Interviewer: The target is liver fatty acid-binding protein: MNFSGKYQLQSQENFEPFMKAVGVPEDFIQKGKDLKGTTEIVQNGKHFKITVSSGTKVTKNEFTLGQECEIETMSGEKVKAVIDMEGNNKLVTTLKNIKSVTEISGDTLTNTMTLGDIVFKRISKRI

The starting nanobody is: QWQLVESGGGLVQAGGSLRLSCTASGFILSRFTTAWYRQTAGNEREWVAFINDEGRTNYAKSVKGRFTISRDNAKNTVYLQMNSLKPEDTAVYYCATSFFYGLLTEDLEYWGQGTPVTVSS

A model of the two together, with the target as the first chain:
């Protein structure tokens, strides 16, 4: 499986419970319900480049599977992570104590994030 | 219901000091990363420093050694102590909070109104 493509968010499951558990202000929660912004993935073997775009803001990161990397956030913070692949279609990592599984199936990209008992899903389509 | 308010800006002579404050109401600031940015006319906002939820800090090269970011959880406030100020530090200083939750997602960000700082020679 190749993750390469541009993806547009289609739906989210448990967004509000997830954000409330973290303590995100209600106004942020309501803004985050707007399904706008795109994610571009470029995969070359084990090397990945990720571009997240929303309005005028663009965040770019890259990593190699199995190797410790630093993910730069929009605030300038660097978050250490190791991203692994399970099978040929799932990226698995933990970022800031949130377990993340990203699965590609056809044109559907599903990112499942788990914090404690809350399972939050983002479902995107290749455009 | 919620606010993020910067204060403490003003006019200061080169070599002087100022302490900026960023106070949140309606949410717990220490659960998020707080960063200071600055902007001069005609330029993009420049990252200055952050303090994350674990208390880890970092600084832009241009301010390292002169600026210190800190947090007072009891007051729900993040500070930027600016020492040895130079005319090139003149800018509008913005406080922003953000929540990073995924590699494939945009961060949720919230910005204050800004507080102007002028450093005269």
């Amino acid at each position: 499986m190749n993750f390469s493509g541009k993806y547009q968010l289609q739906s989210q499951e448990n967004f509000e419970p997830f954000m409330k558990a973290v303590g995100v202000p209600e106004d942020f929660i309501q803004k985050g319900k707007d399904l706008k912004g795109t994610t571009e993935i470029v995969q070359n073997g084990k090397h990945f480049k990720i571009t997240v775009s929303s309005g005028t803001k663009v965040t770019k990161n890259e990593f190699t599977l199995g190797q410790e990397c630093e993910i730069e956030t929009m605030s300038g913070e660097k978050v250490k992570a190791v991203i692994d692949m399970e099978g040929n279609n799932k990226l698995v990592t933990t970022l800031k104590n949130i377990k993340s599984v990203t699965e590609i199936s056809g044109d559907t990209l599903t990112n499942t994030m788990t914090l404690g008992d809350i399972v939050f899903k983002r479902i995107s389509k290749r455009i | 219901q919620w606010q993020l308010v910067e204060s403490g800006g003003g006019l200061v002579q080169a070599g002087g000091s100022l302490r900026l404050s960023c106070t949140a109401s309606g949410f717990i600031l220490s659960r998020f990363t707080t960063a200071w940015y600055r902007q001069t006319a005609g330029n993009e906002r420049e990252w200055v420093a952050f303090i994350n939820d674990e208390g880890r800090t970092n600084y832009a090269k241009s301010v390292k050694g002169r600026f210190t970011i800190s947090r007072d959880n009891a007051k729900n406030t993040v500070y930027l102590q600016m020492n040895s100020l130079k005319p090139e530090d003149t800018a509008v200083y913005y406080c922003a909070t953000s929540f990073f939750y995924g590699l494939l997602t945009e961060d949720l960000e919230y910005w204050g109104q800004g507080t102007p700082v002028t450093v005269s020679s």

How does it sit?

Designer: Its CDR3 reaches into the target's cavity. Numbering each chain sequentially, binder F99, Y101 and L108 meet the target's helices around M19, while F100, L103 and L104 lie against its strands. Binder CDR1 covers target G23 to P25, and CDR2 faces target G76 and E77. All structures and effects here come from a structural model, so they are plausible predictions that remain unverified.

Interviewer: What does D107Y/L108N do?

Designer: It is predicted to diminish binding. In CDR3, position 107 trades a hydrogen bond to the target's M74 backbone for contact with target F28. N108 gains a backbone hydrogen bond to target K57 but loses leucine's hydrophobic contacts with M19 and F28. The parent stays.

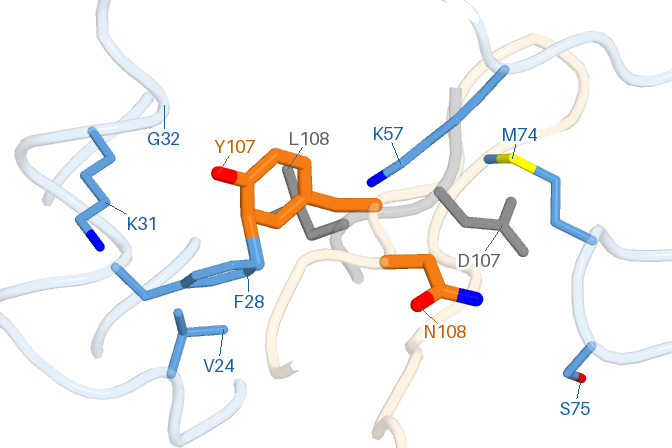
D107Y/L108N near target F28, K57 and M74, with old side chains gray, new ones orange and target residues blue. The close-ups each come from a single predicted structure, whose polar contacts are dashed; only those that persist from model to model count as bonds in the text.

Interviewer: And G102R?

Designer: This mutant is predicted to be damaging. Glycine grazes target M113, and arginine only brushes L95, while binder F100 loses target I71 and L95. The long side chain may crowd the loop within the cavity.

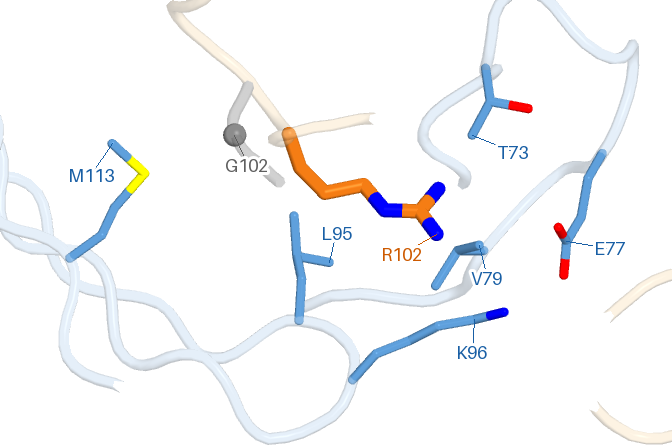
G102R with target L95, K96 and M113.

Interviewer: What about F100P?

Designer: Binding is predicted to diminish sharply. Phenylalanine nestles among target I71, T73, V79 and L95, whereas the mutant cannot be placed reliably. Proline probably both empties that hydrophobic patch and distorts CDR3.

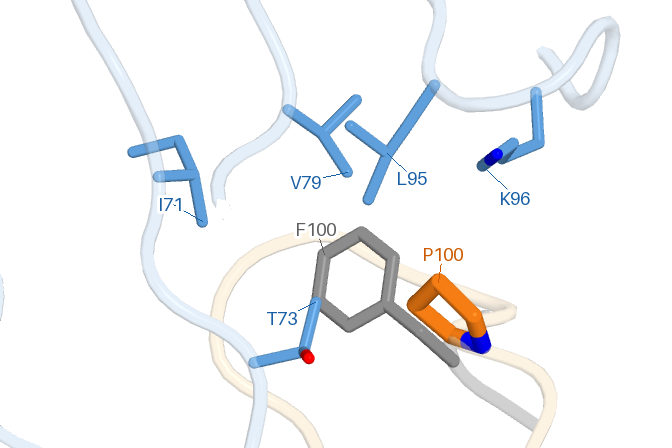
F100P with target I71, T73, V79 and L95.

Interviewer: How does Y101F/E106D fare?

Designer: The pair is predicted to be damaging. In CDR3, position 101 exchanges target F18 for M113, and D106 keeps the hydrogen bond to target S54 while touching K57. Binder F100 also loses target V79. Neither substitution can be blamed alone.

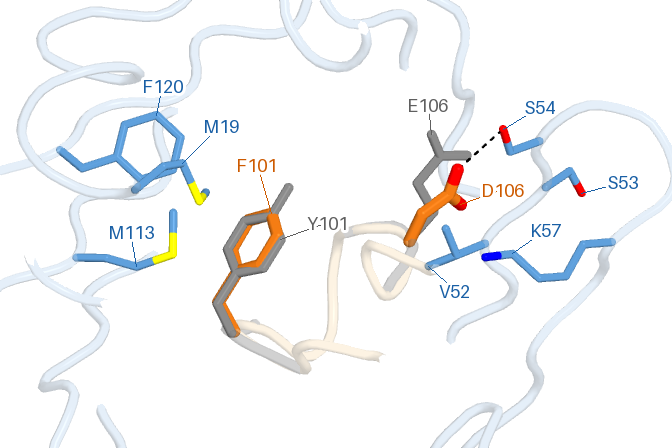
Y101F/E106D near target M19, S54, K57 and F120.

Interviewer: And proline there, E106P?

Designer: It is predicted to be tolerated, leaving the parent in place. The hydrogen bond to target S54 goes, but the ring adds contacts with target L35, V52 and M74, which may compensate.

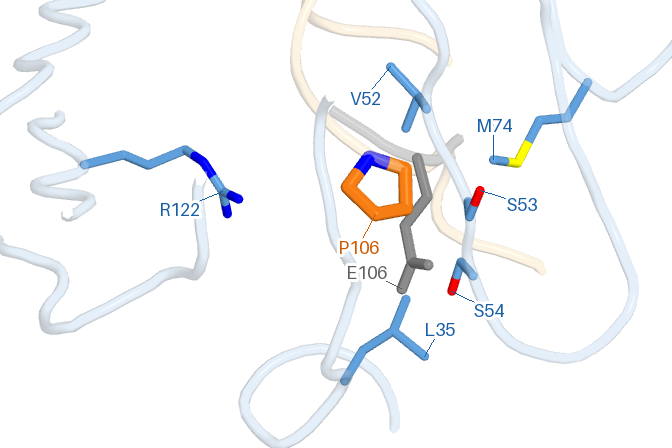
E106P among target L35, V52, S54 and M74.

Interviewer: What happens with L104Y?

Designer: Predicted binding hardly changes. Tyrosine retains the backbone hydrogen bond to target T39, still touches I50 and T102, and reaches I41. These strands seem to accommodate a larger side chain without rewarding it.

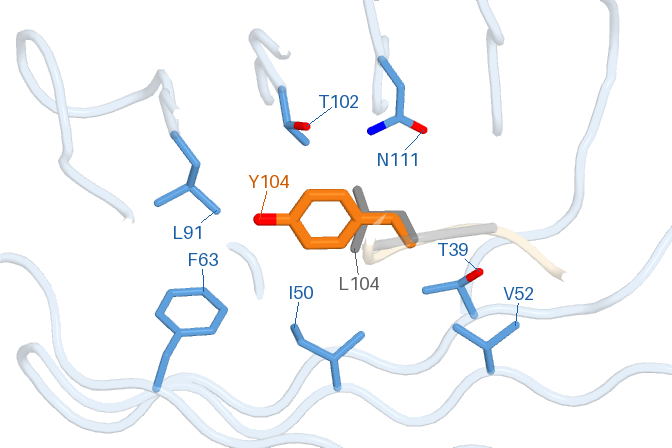
L104Y beside target T39, I50 and T102.

Interviewer: What about D107Y alone?

Designer: It is predicted to be damaging by itself. Its hydrogen bond moves from the target's M74 backbone to that of S75, and binder F100, L103 and L104 each lose contact with part of the strands. The bulky ring may displace the loop.

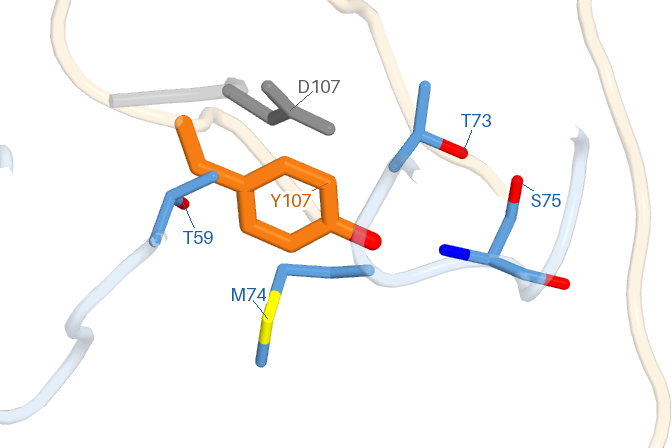
D107Y beside target M74 and S75.

Interviewer: And F27K/E106T?

Designer: The mutant is predicted to be tolerated, with no gain. In CDR1, lysine gives up phenylalanine's contact with target P25, though binder W2 now touches that proline. T106 loses the hydrogen bond to target S54 but rests against V52, S54 and K57.

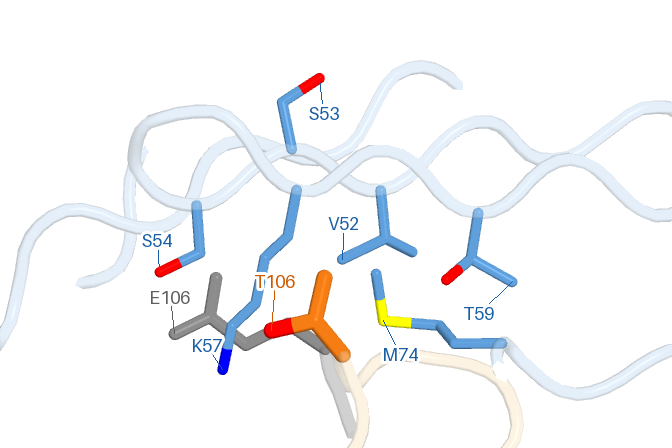
E106T with target V52, S54 and K57.

Interviewer: What does T105S change?

Designer: It is predicted to be neutral. Both CDR3 side chains lie against target R122, so threonine's methyl group appears dispensable. The starting design remains the parent.

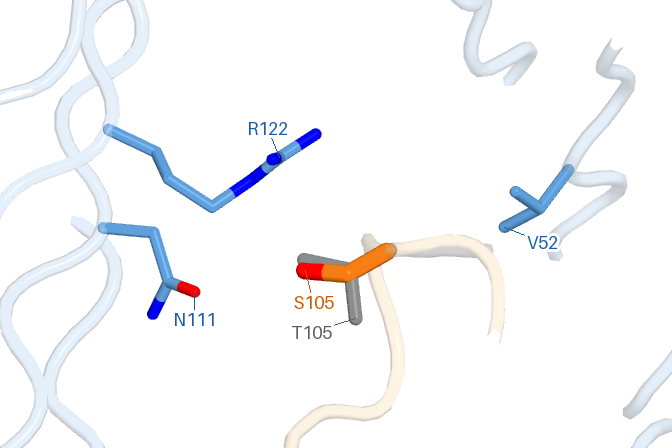
T105S near target N111 and R122.

Interviewer: How about F50Y in CDR2?

Designer: This is predicted to boost binding, and it becomes the parent. Either ring covers target G76 and E77, while binder W2 gains target P25 and F28, and binder L108 loses F28. A hydroxyl may suit this polar surface, but the contacts do not clearly explain the gain.

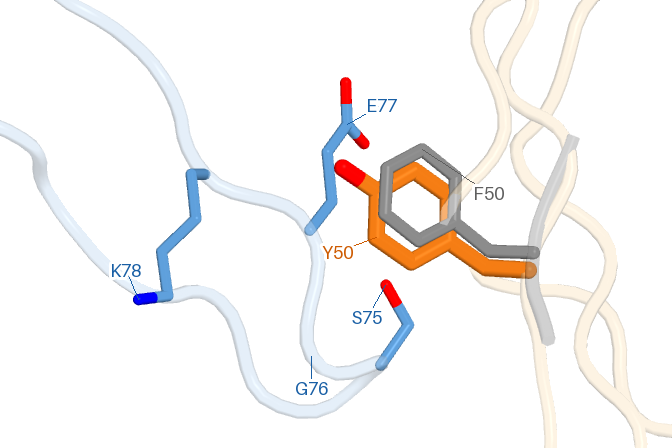
F50Y beside target G76 and E77.

Interviewer: What does adding S98H/Y110F do?

Designer: The pair is predicted to be advantageous, and both CDR3 substitutions carry forward. Serine only skims target S75, whereas histidine settles against M74 and S75, perhaps filling a gap. F110 keeps target F28 and adds the nonpolar V24 and P25. Either change could be responsible.

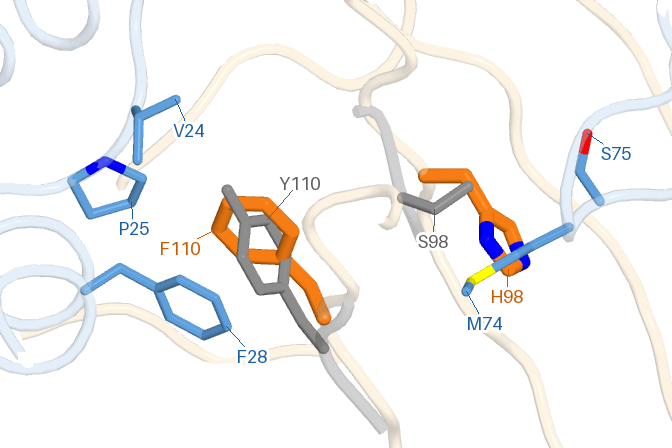
S98H/Y110F with target V24, P25, F28, M74 and S75.

Interviewer: And E106P/F110Y?

Designer: It is predicted to be tolerated, so the parent stands. Proline again forfeits the hydrogen bond to target S54 while touching V52, and tyrosine loses target V24 and P25. That hints that H98 supplied much of the previous gain, although proline could be masking a cost.

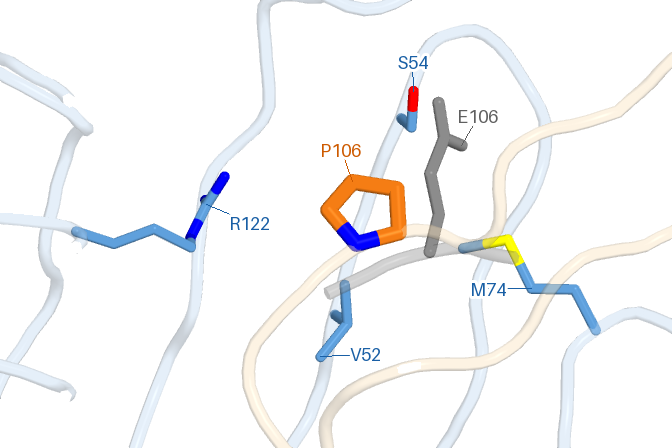
E106P near target V52, S54 and M74.

Interviewer: What about N58G/G102D?

Designer: A boost in binding is predicted, making this the new parent. In CDR3, aspartate hydrogen-bonds to target S100 and touches M113, where glycine had no lasting contact. Position 58 in CDR2 has no steady partner before or after, but nearby binder R56 gains a hydrogen bond to the target's K78 backbone. The credit cannot be divided.

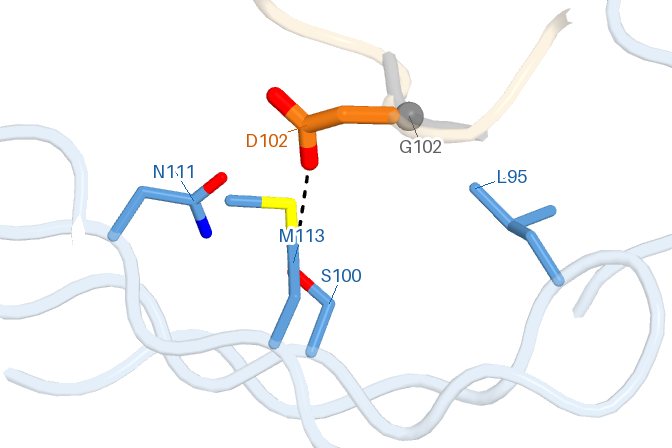
G102D with target S100, N111 and M113.

Interviewer: What follows from D102N?

Designer: Asparagine is predicted to be tolerated without improving on D102, which stays. It keeps target M113 and hydrogen-bonds to N111 instead of S100. Together with the arginine mutant, this suggests that a compact polar group fits and negative charge is optional.

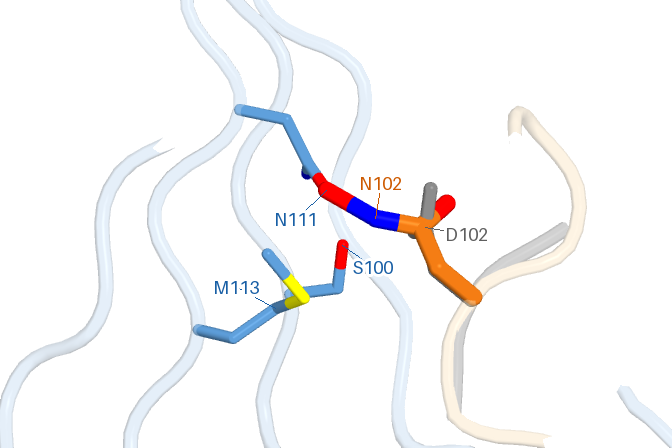
D102N with target S100, N111 and M113.

Interviewer: And Y50F/T105D?

Designer: Together they are predicted to diminish binding. D105 replaces a hydrogen bond to target R122 with a salt bridge, and F50 still covers target G76 and E77, but binder R56 loses its bond to target K78. Undoing the favorable tyrosine may explain the decline, so the effect of D105 is unresolved.

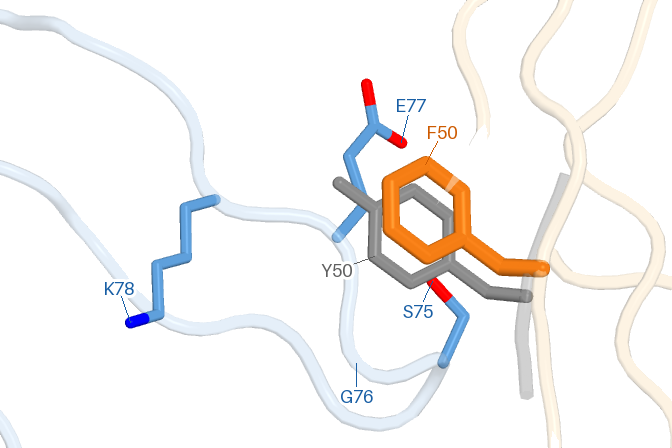
Y50F beside target G76, E77 and K78.

Interviewer: How does F32G/F99L fare?

Designer: It is predicted to be severely damaging. Glycine removes the CDR1 ring that covered target G23 and V24. In CDR3, L99 touches target V22 and V24 but no longer reaches F18 and M19. Losing aromatic bulk at either site could loosen the hold on this helical region.

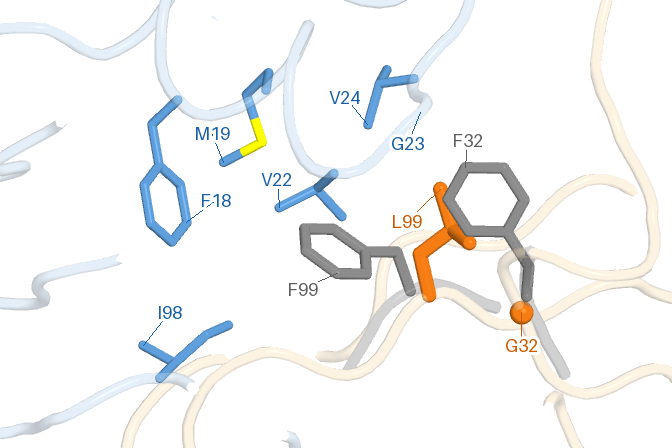
F32G/F99L near target F18, M19, V22, G23 and V24.

Interviewer: What about F32N/D107V?

Designer: This too is predicted to diminish binding greatly. N32 loses target G23 and V24 and merely grazes V22, while binder F99 slips off target F18 and M19. V107 still touches target M74. Both mutants lacking F32 fare badly, which points to that ring, though neither isolates it.

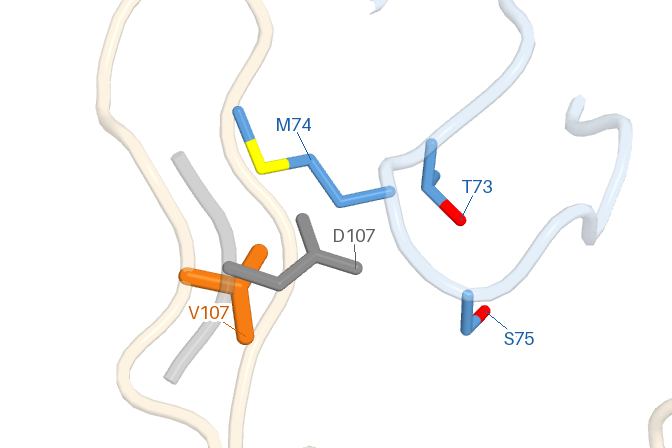
D107V beside target T73, M74 and S75.

Interviewer: Which design comes out best overall?

Designer: The one carrying F50Y/N58G/S98H/G102D/Y110F, which has a confidently modelled interface and is predicted to bind far better than the start: QWQLVESGGGLVQAGGSLRLSCTASGFILSRFTTAWYRQTAGNEREWVAYINDEGRTGYAKSVKGRFTISRDNAKNTVYLQMNSLKPEDTAVYYCATHFFYDLLTEDLEFWGQGTPVTVSS

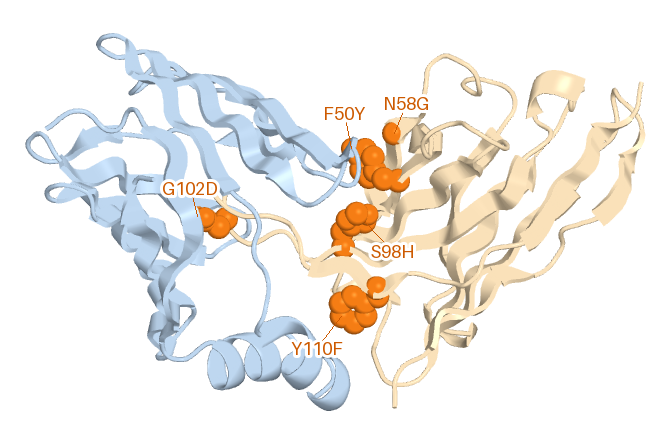
The final complex, with the target pale blue, the binder pale orange and the side chains changed by F50Y/N58G/S98H/G102D/Y110F as orange spheres.

Interviewer: What does this target want from a binder?

Designer: The predictions favor a largely hydrophobic CDR3 in the cavity, with binder F100 against the strands and, on evidence from paired substitutions, aromatic F32 and F99 by the helices. Along target M74 to E77, they favor binder Y50, probably H98, and aspartate over tyrosine at 107. A short polar side chain at binder 102 suits target S100 and N111, although its gain came together with G58.

Binder positions 104, 105 and 106 are more permissive, accepting tyrosine, serine and proline respectively. The predictions argue against proline at 100, arginine at 102, tyrosine at 107, and combinations that strip the ring from 32.